Engineer: How does a small protein hold a surface where exposed backbone and greasy side chains lie among polar and charged groups? That is the problem this phage structural component from Gammaproteobacteria poses for a 79-residue minibinder.

The target: MTEGDIIPLLKPVLPNKVFSYVVPQNKPVTAPWCVLSIYDIPSDVFSGQAETMTNIQIDVYANTVDEARIIRDGMRQAINVLNPTSITERQSYESDTKLFRATLECQVWQ

The starting binder: GSPLLVVSLEDVLKALSGKIKVKVKFDGEEKDATIRAEKLGDNIYLIHIFVDGFFFMFPLNLSKPPDEALEKYGIKIKN

The two are predicted to dock like this:
């Protein structure tokens, strides 16, 4: 599973503000925004079929924690079609951007 | 094309022990950056780099070579 499989699901929740790996902090992009990060889990923990498990992390940055949570809830609904497992959610404050961060992490088998 | 961000693996590994400030190559120029990491799991970290008003966030798996897929997003990690 790649970013190109996931970004289109997230885009309707927050148009023009969903990014992979890079968020410009210049004038065209202001909070709220969403960052997608994915990585593969080592194959030794998978079933006997040669499929990878993809870890999906979605981070929503916003000026308030409540705004970040609302958008993250939309992102979680948007990815339900992928049949995600082991869903975890947490909140934090990112001092470098001075924004609240709502994190969603899950795994998807492919 | 040329990567937007070039960062050394050595500097990224130093950041696993605490937030650091280092020089990176950004848009072809040497610039000051802040690097920090969040542990996601065994040998897996989420790397944060802040440089020149840009925020980079990507995973690093220490059990593998740096992911070539990052280069299409403008990120190069060099050995």
């Amino acid at each position: 599973m790649t970013e190109g499989d996931i970004i289109p699901l997230l885009k309707p929740v927050l148009p023009n503000k969903v990014f992979s790996y890079v968020v410009p902090q210049n004038k065209p992009v202001t909070a709220p925004w969403c960052v997608l990060s994915i990585y593969d889990i080592p194959s030794d923990v998978f079933s006997g079929q040669a499929e990878t498990m993809t870890n999906i992390q979605i981070d929503v940055y916003a000026n308030t924690v409540d705004e970040a949570r609302i958008i993250r809830d939309g992102m979680r609904q948007a990815i339900n079609v992928l049949n995600p497992t082991s869903i975890t959610e947490r909140q934090s404050y990112e001092s470098d951007t001075k924004l609240f961060r709502a994190t969603l992490e899950c795994q998807v088998w492919q | 094309g040329s990567p937007l961000l070039v960062v050394s693996l050595e500097d990224v590994l130093k950041a696993l022990s605490g937030k650091i400030k280092v020089k990176v190559k950004f848009d072809g120029e040497e610039k000051d950056a802040t690097i920090r990491a969040e542990k996601l799991g065994d040998n897996i970290y989420l790397i944060h780099i802040f440089v020149d008003g840009f925020f980079f966030m990507f995973p690093l798996n220490l059990s593998k070579p740096p992911d070539e897929a990052l280069e299409k997003y403008g990120i190069k990690i060099k050995n």

Analyst: All structures and binding effects here are computed predictions, not experimental findings. Initially, binder strand 5 pairs with the backbone of target Tyr21 and Val23.

Engineer: The first round is His48Trp, in strand 4, where histidine grazes target Tyr61, Glu94 and Arg101. Does it leave binding unchanged?

Analyst: No, predicted binding goes down. No reliable bound structure emerges, perhaps because tryptophan is too bulky.

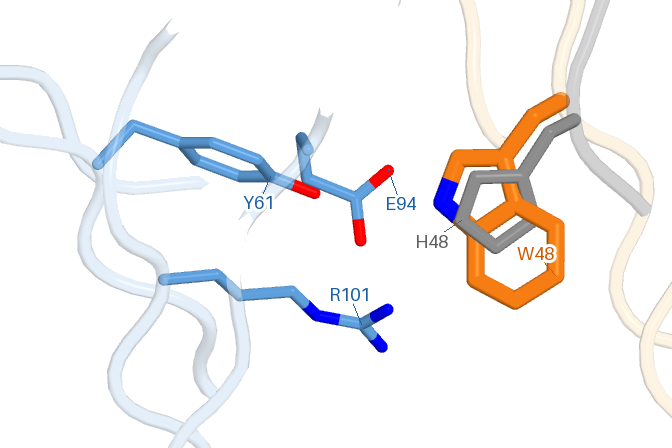
His48Trp near target Tyr61, Glu94 and Arg101, with the old side chain gray, the new orange and target residues blue. Only one of the repeated predictions is pictured each time, with dashes for its possible hydrogen bonds; the text counts only contacts that most of the models share.

Engineer: Next come Gly28Ala, Met57Ser, Leu70Ile and Tyr73Lys. Gly28 has no steady partner, Met57 contacts target Val35 and Asp59, and the other two, in helix 2, meet target Tyr21. Stronger or weaker than the start?

Analyst: Weaker, as modelled, with no dependable placement. Lost packing may contribute.

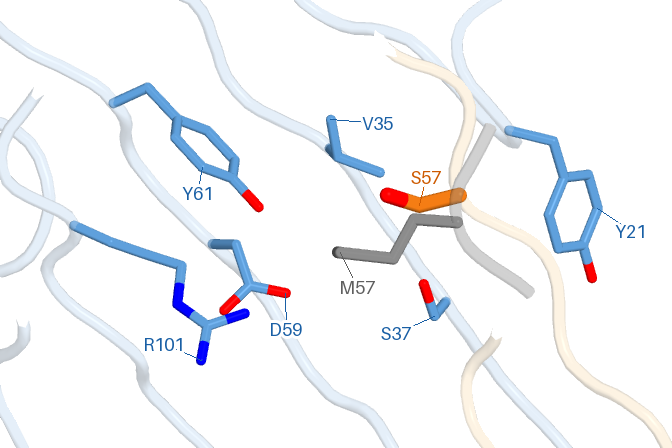
Met57Ser near target Tyr21, Val35 and Asp59.

Engineer: In strand 5, Phe54 touches target Pro24, and Phe55 touches target Val23, Gln25 and Tyr61. What would you expect from Phe54Tyr with Phe55Gln?

Analyst: Much stronger predicted binding, making this the running best. Tyr54 adds target Val22, while Gln55 keeps the backbone pairing and hydrogen-bonds to target Gln25, Tyr61 and Glu94. An amide plausibly suits these polar neighbours, though neither replacement is isolated.

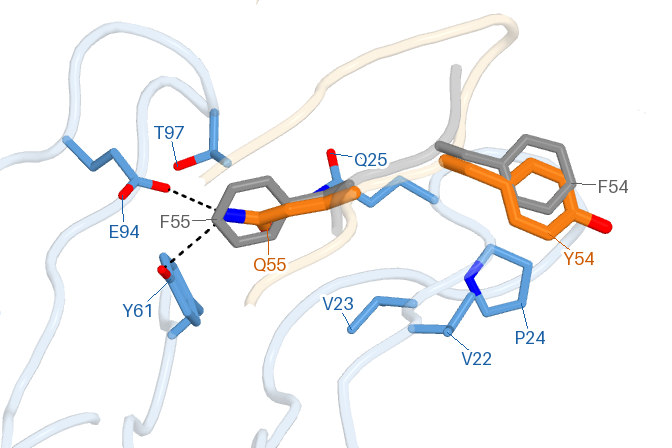
Phe54Tyr and Phe55Gln near target Val22, Gln25, Tyr61 and Glu94.

Engineer: Leu40, in strand 3, brushes target Tyr39, Gln57 and Arg90. Does Leu40Tyr tighten or loosen binding?

Analyst: It loosens it greatly in the prediction. Tyr40 hydrogen-bonds to target Gln57, but binder Gln55 loses its bond to target Tyr61, and binder Asp52 its salt bridge to target Lys27. Accommodating the ring may shift the binder.

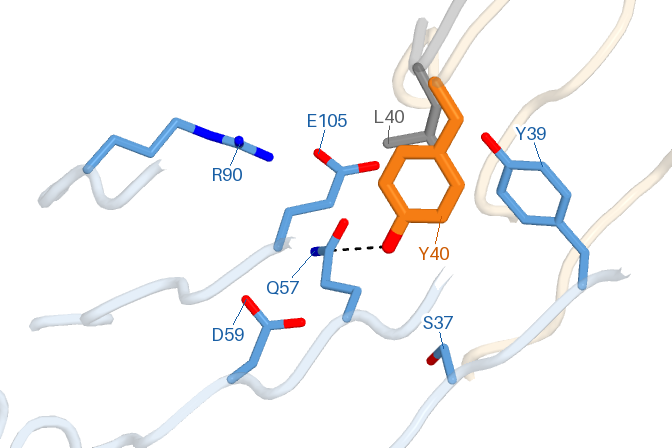
Leu40Tyr near target Tyr39, Gln57 and Arg90.

Engineer: Would Ile35Leu, Tyr54Arg, Gln55Phe and Met57Ser hurt the grip? Ile35 lacks steady contact; the others meet target Pro24, Gln25 and Val35, respectively.

Analyst: Yes, predicted binding weakens sharply, with no settled arrangement. Changing three strand 5 contacts probably removes too much.

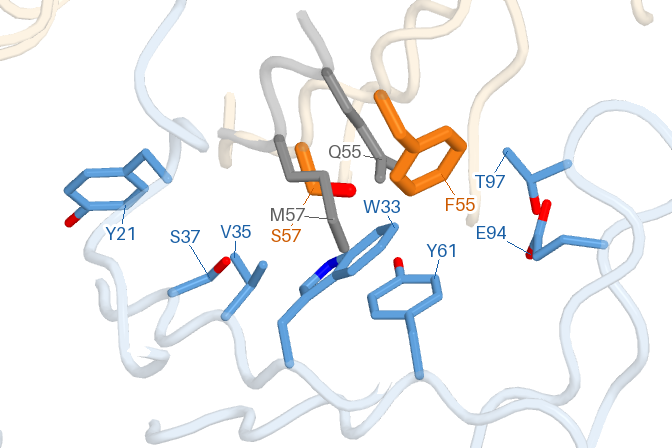
Gln55Phe and Met57Ser near target Val35, Tyr61 and Glu94.

Engineer: Further along, Phe58 skims target Tyr21, and Pro59 rests against target Tyr21 and Tyr39. What is expected of Phe58Asp with Pro59Phe?

Analyst: Greatly diminished binding is expected, and the geometry is uncertain. A charge and a larger ring may fit poorly against those tyrosines.

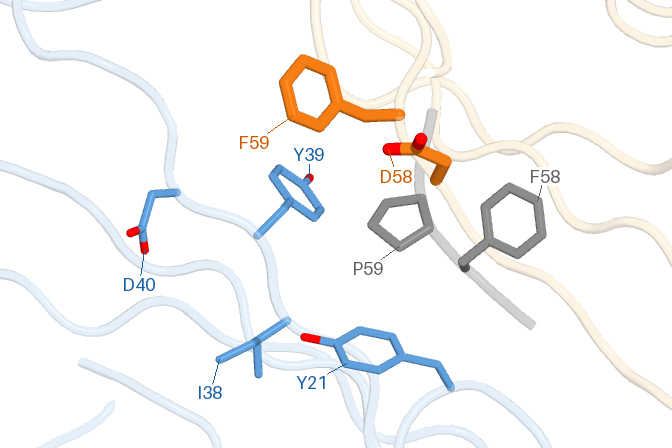
Phe58Asp and Pro59Phe near target Tyr21 and Tyr39.

Engineer: Do Leu40Arg, Phe50Tyr, Gln55Met and Ile75Leu leave binding unchanged? Leu40 makes glancing contacts, Phe50 covers target Asp96 and Thr97, Gln55 has its hydrogen bonds, and Ile75 touches target Val22.

Analyst: No, computed binding goes down. Tyr50 hydrogen-bonds to target Glu94, but Arg40 approaches positive target Arg90 and Arg101, Met55 lacks the amide's bonds, and Leu75 loses contact. Those costs probably outweigh the gains.

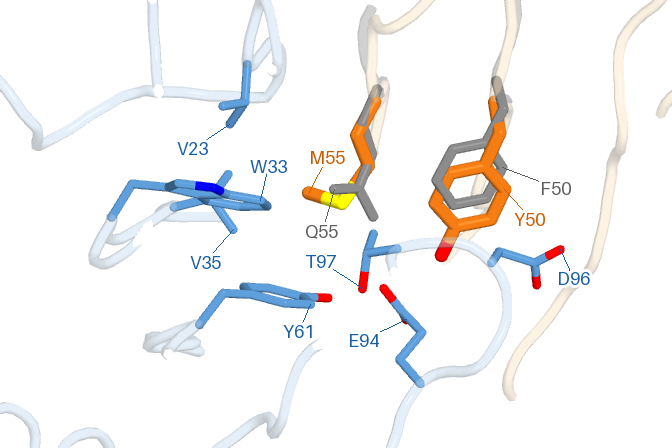
Gln55Met and Phe50Tyr near target Tyr61, Glu94 and Asp96.

Engineer: Loop residue Asp52 pairs with target Lys27, and Met57 lies against target Val35, Asp59 and Tyr61. Is Asp52Gln with Met57Trp stronger or weaker than the running best?

Analyst: Far weaker by prediction, with no convincing complex. Charge loss or crowding could be responsible.

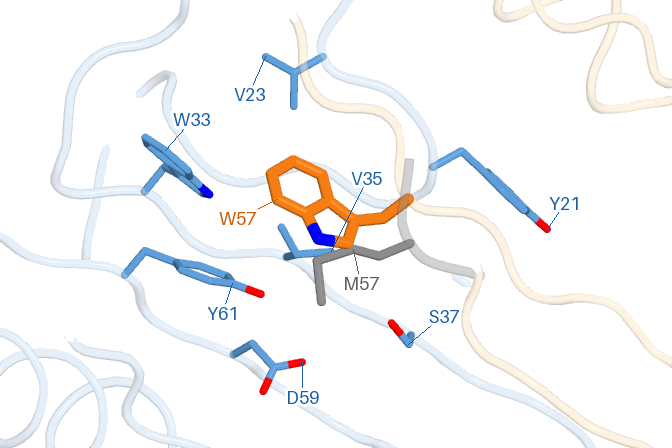
Met57Trp near target Val35, Asp59 and Tyr61.

Engineer: Ala69, in helix 2, has no steady target contact. What would you expect Ala69Arg to do?

Analyst: Strengthen predicted binding, so it joins the running best. Arg69 forms salt bridges with target Glu3 and Asp40, apparently reaching acids that alanine cannot.

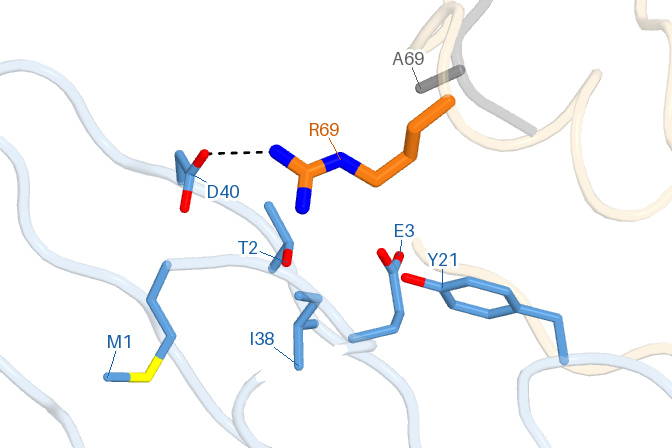
Ala69Arg near target Glu3 and Asp40.

Engineer: Arg36 pairs with target Glu94 and Asp96; Phe56, Met57 and Tyr73 touch target Val22, Val35 and Glu3, respectively. With Arg36Lys, Phe56Val, Met57Tyr and Tyr73Lys, is binding tightened or loosened?

Analyst: Greatly loosened, as modelled. Lys36 keeps both salt bridges and Tyr57 still packs, but Val56 loses target Val22, and Lys73 loses target Glu3 and Ser20. Removing those two rings may be the cost.

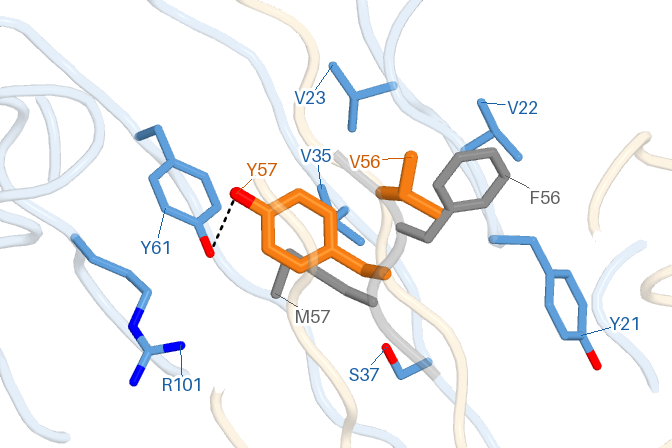
Met57Tyr and Phe56Val near target Val22, Val35 and Tyr61.

Engineer: Gln55 now hydrogen-bonds to target Gln25 and Glu94, while Phe56 covers target Val22. Would Gln55Met with Phe56Tyr hurt the grip?

Analyst: Yes, predicted binding weakens. Tyr56 retains that contact, while Met55 trades side-chain hydrogen bonds for packing, seemingly a poor exchange.

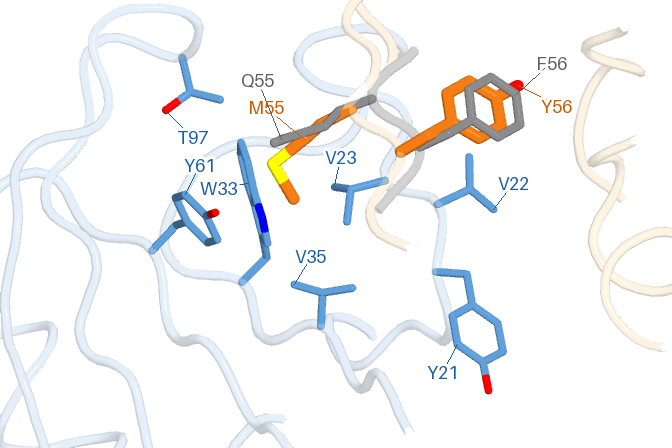
Gln55Met and Phe56Tyr near target Val22, Val23 and Tyr61.

Engineer: Ile44 touches target Tyr39, Arg69 holds its two acids, and Leu70 and Tyr73 meet target Tyr21. What is expected of Ile44Thr, Arg69Ile, Leu70Ser and Tyr73His?

Analyst: Much poorer predicted binding, without a trustworthy placement. Helix 2 probably loses charge pairing and packing together.

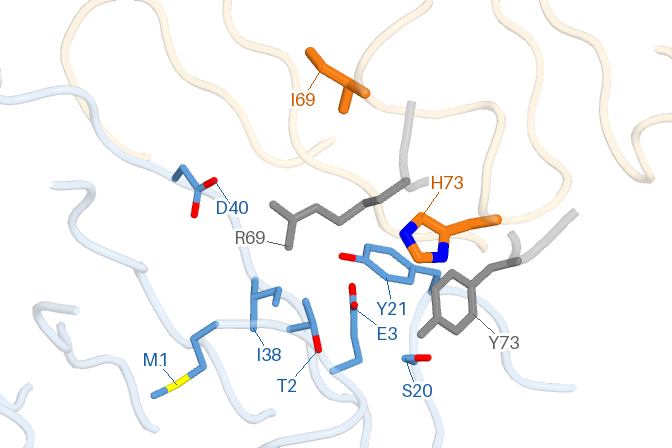
Tyr73His and Arg69Ile near target Glu3, Tyr21 and Asp40.

Engineer: Does Gln55Phe with Tyr73Phe leave binding unchanged? Gln55 bonds to target Gln25 and Glu94; Tyr73 lies against target Glu3, Ser20 and Tyr21.

Analyst: No, computed binding drops steeply. Phe73 preserves the packing and Phe55 the backbone pairing, suggesting that the missing polar groups matter.

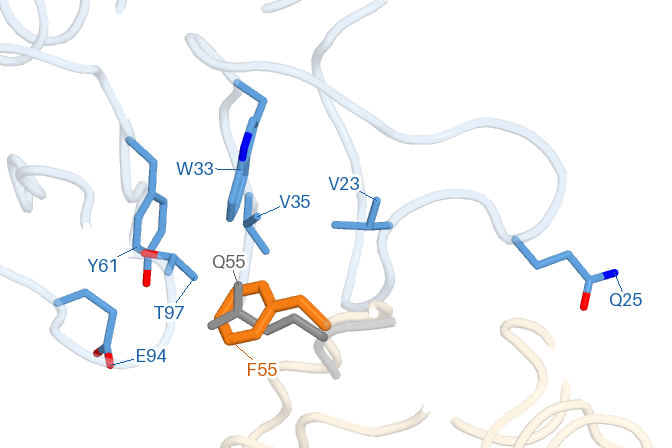
Gln55Phe near target Gln25, Tyr61 and Glu94.

Engineer: In strand 4, Ile44 contacts target Tyr39, and His48 grazes target Glu94. Is Ile44Tyr with His48Asp stronger or weaker?

Analyst: Far weaker in the prediction, with no clear docking. Extra bulk or repulsion between acids might explain it.

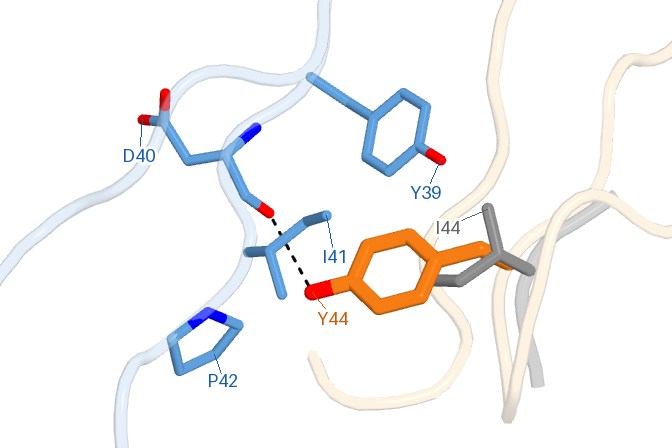
Ile44Tyr near target Tyr39 and Asp40.

Engineer: Phe50 covers target Asp96 and Thr97, and Leu70 meets target Tyr21. What should Phe50Arg with Leu70Met do?

Analyst: Weaken predicted binding. Met70 keeps its contact; Arg50 hydrogen-bonds to target Gln25 but leaves target Thr97. A ring may cover that loop better.

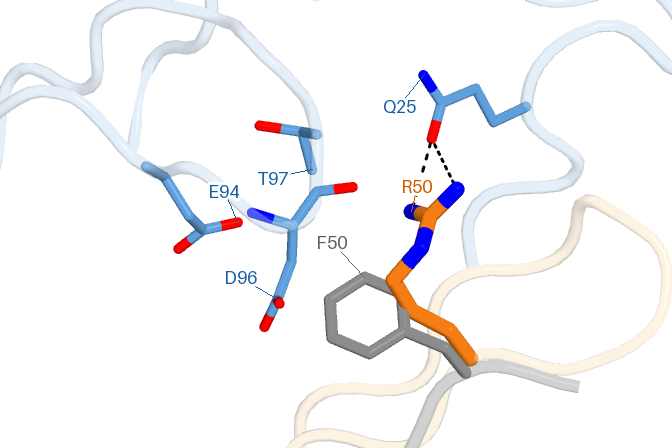
Phe50Arg near target Gln25, Asp96 and Thr97.

Engineer: With Val22Ala, Asp32Thr, Phe50Tyr and Met57Asn, is binding tightened or loosened? Binder Val22 and Asp32 lack steady contacts, Phe50 covers that same loop, and Met57 touches target Val35, Asp59 and Tyr61.

Analyst: Tightened, as modelled, so all four enter the running best. Tyr50 keeps its packing and hydrogen-bonds to target Glu94. Asn57 keeps the strand pairing and bonds to target Tyr61, with a backbone hydrogen bond to target Ser37. Binder Gln55 exchanges its bond to target Glu94 for one to target Trp33. The first two replacements still lack contacts, so better polar matching seems likely, though credit cannot be divided.

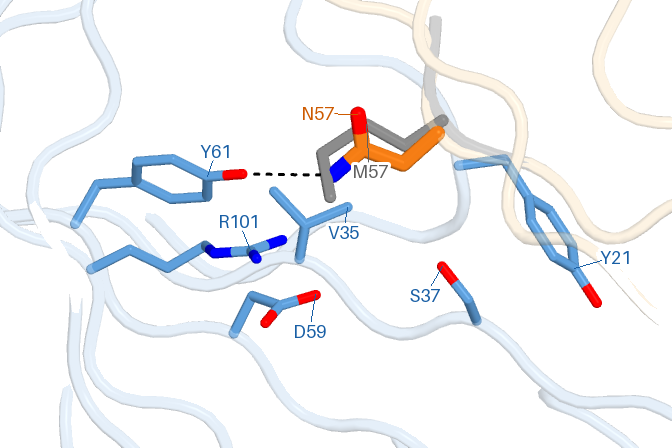
Met57Asn near target Val35, Ser37 and Tyr61.

Engineer: Arg36 pairs with target Glu94 and Asp96, and Glu38 with target Arg90 and Arg101. Leu40 brushes target Tyr39, where Pro59 rests. What is expected of Arg36Glu, Glu38Arg, Leu40Phe and Pro59Val?

Analyst: Greatly diminished predicted binding, with no reliable arrangement. The reversals probably set like charges against each other.

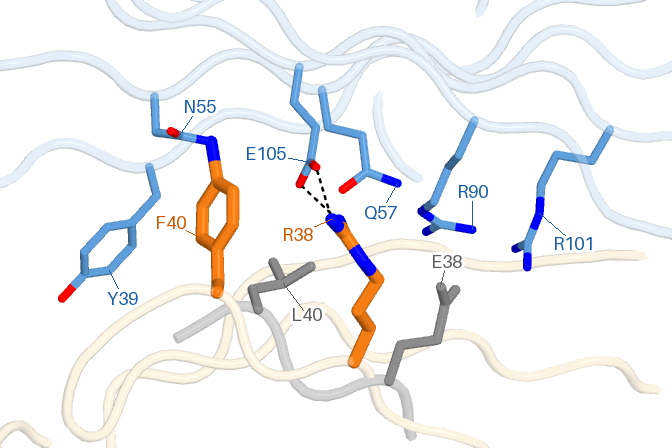
Glu38Arg and Leu40Phe near target Tyr39, Arg90 and Arg101.

Engineer: Glu38 holds those arginines, Tyr54 and Phe56 cover target Val22, and Gln55 bonds to target Trp33 and Tyr61. Do Glu38Gln, Tyr54Trp, Gln55Arg and Phe56Ala leave binding unchanged?

Analyst: No, modelled binding falls sharply, and placement is uncertain. Salt bridges, hydrogen bonds and packing may all suffer.

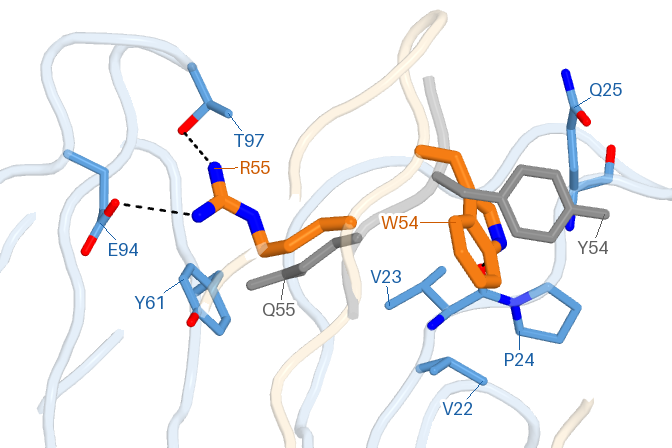
Gln55Arg and Tyr54Trp near target Val22, Pro24 and Tyr61.

Engineer: Which design is best overall?

Analyst: The one carrying Val22Ala, Asp32Thr, Phe50Tyr, Phe54Tyr, Phe55Gln, Met57Asn and Ala69Arg, predicted to bind far better than the start, with a confidently modelled interface.

Its sequence: GSPLLVVSLEDVLKALSGKIKAKVKFDGEEKTATIRAEKLGDNIYLIHIYVDGYQFNFPLNLSKPPDERLEKYGIKIKN

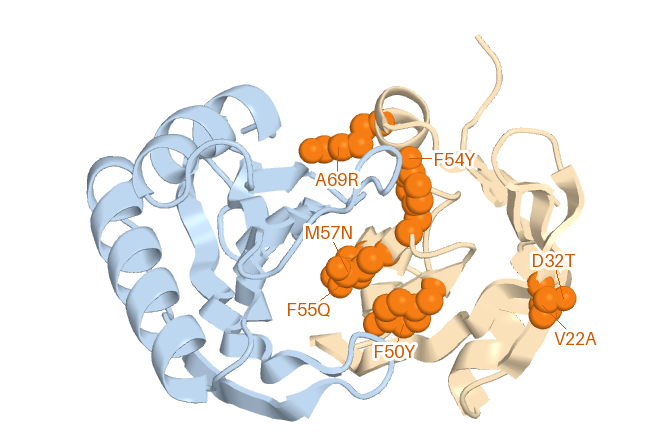
The final complex, with the target pale blue, the binder pale orange and changed side chains as orange spheres.

Engineer: What does this target want from a binder?

Analyst: The predictions favor a strand paired with target Tyr21 and Val23 that alternates rings and amides. Binder Tyr54 and Phe56 cover target Val22, while binder Gln55 and Asn57 hydrogen-bond to target Tyr61.

Around that strand, they favor binder Ile44, Pro59, Leu70 and Tyr73 packing around target Tyr21 and Tyr39, and binder Tyr50 bonding to target Glu94. Charges are complementary: binder Arg36 and Arg69 face acids, and binder Glu38 faces arginines. Only Arg69's benefit is shown in isolation.

They disfavor tyrosine at binder position 40 and tryptophan at 48. Judging from combined replacements, they also disfavor hydrophobic side chains at 55, serine or large rings at 57, and reversed charges at 36 and 38.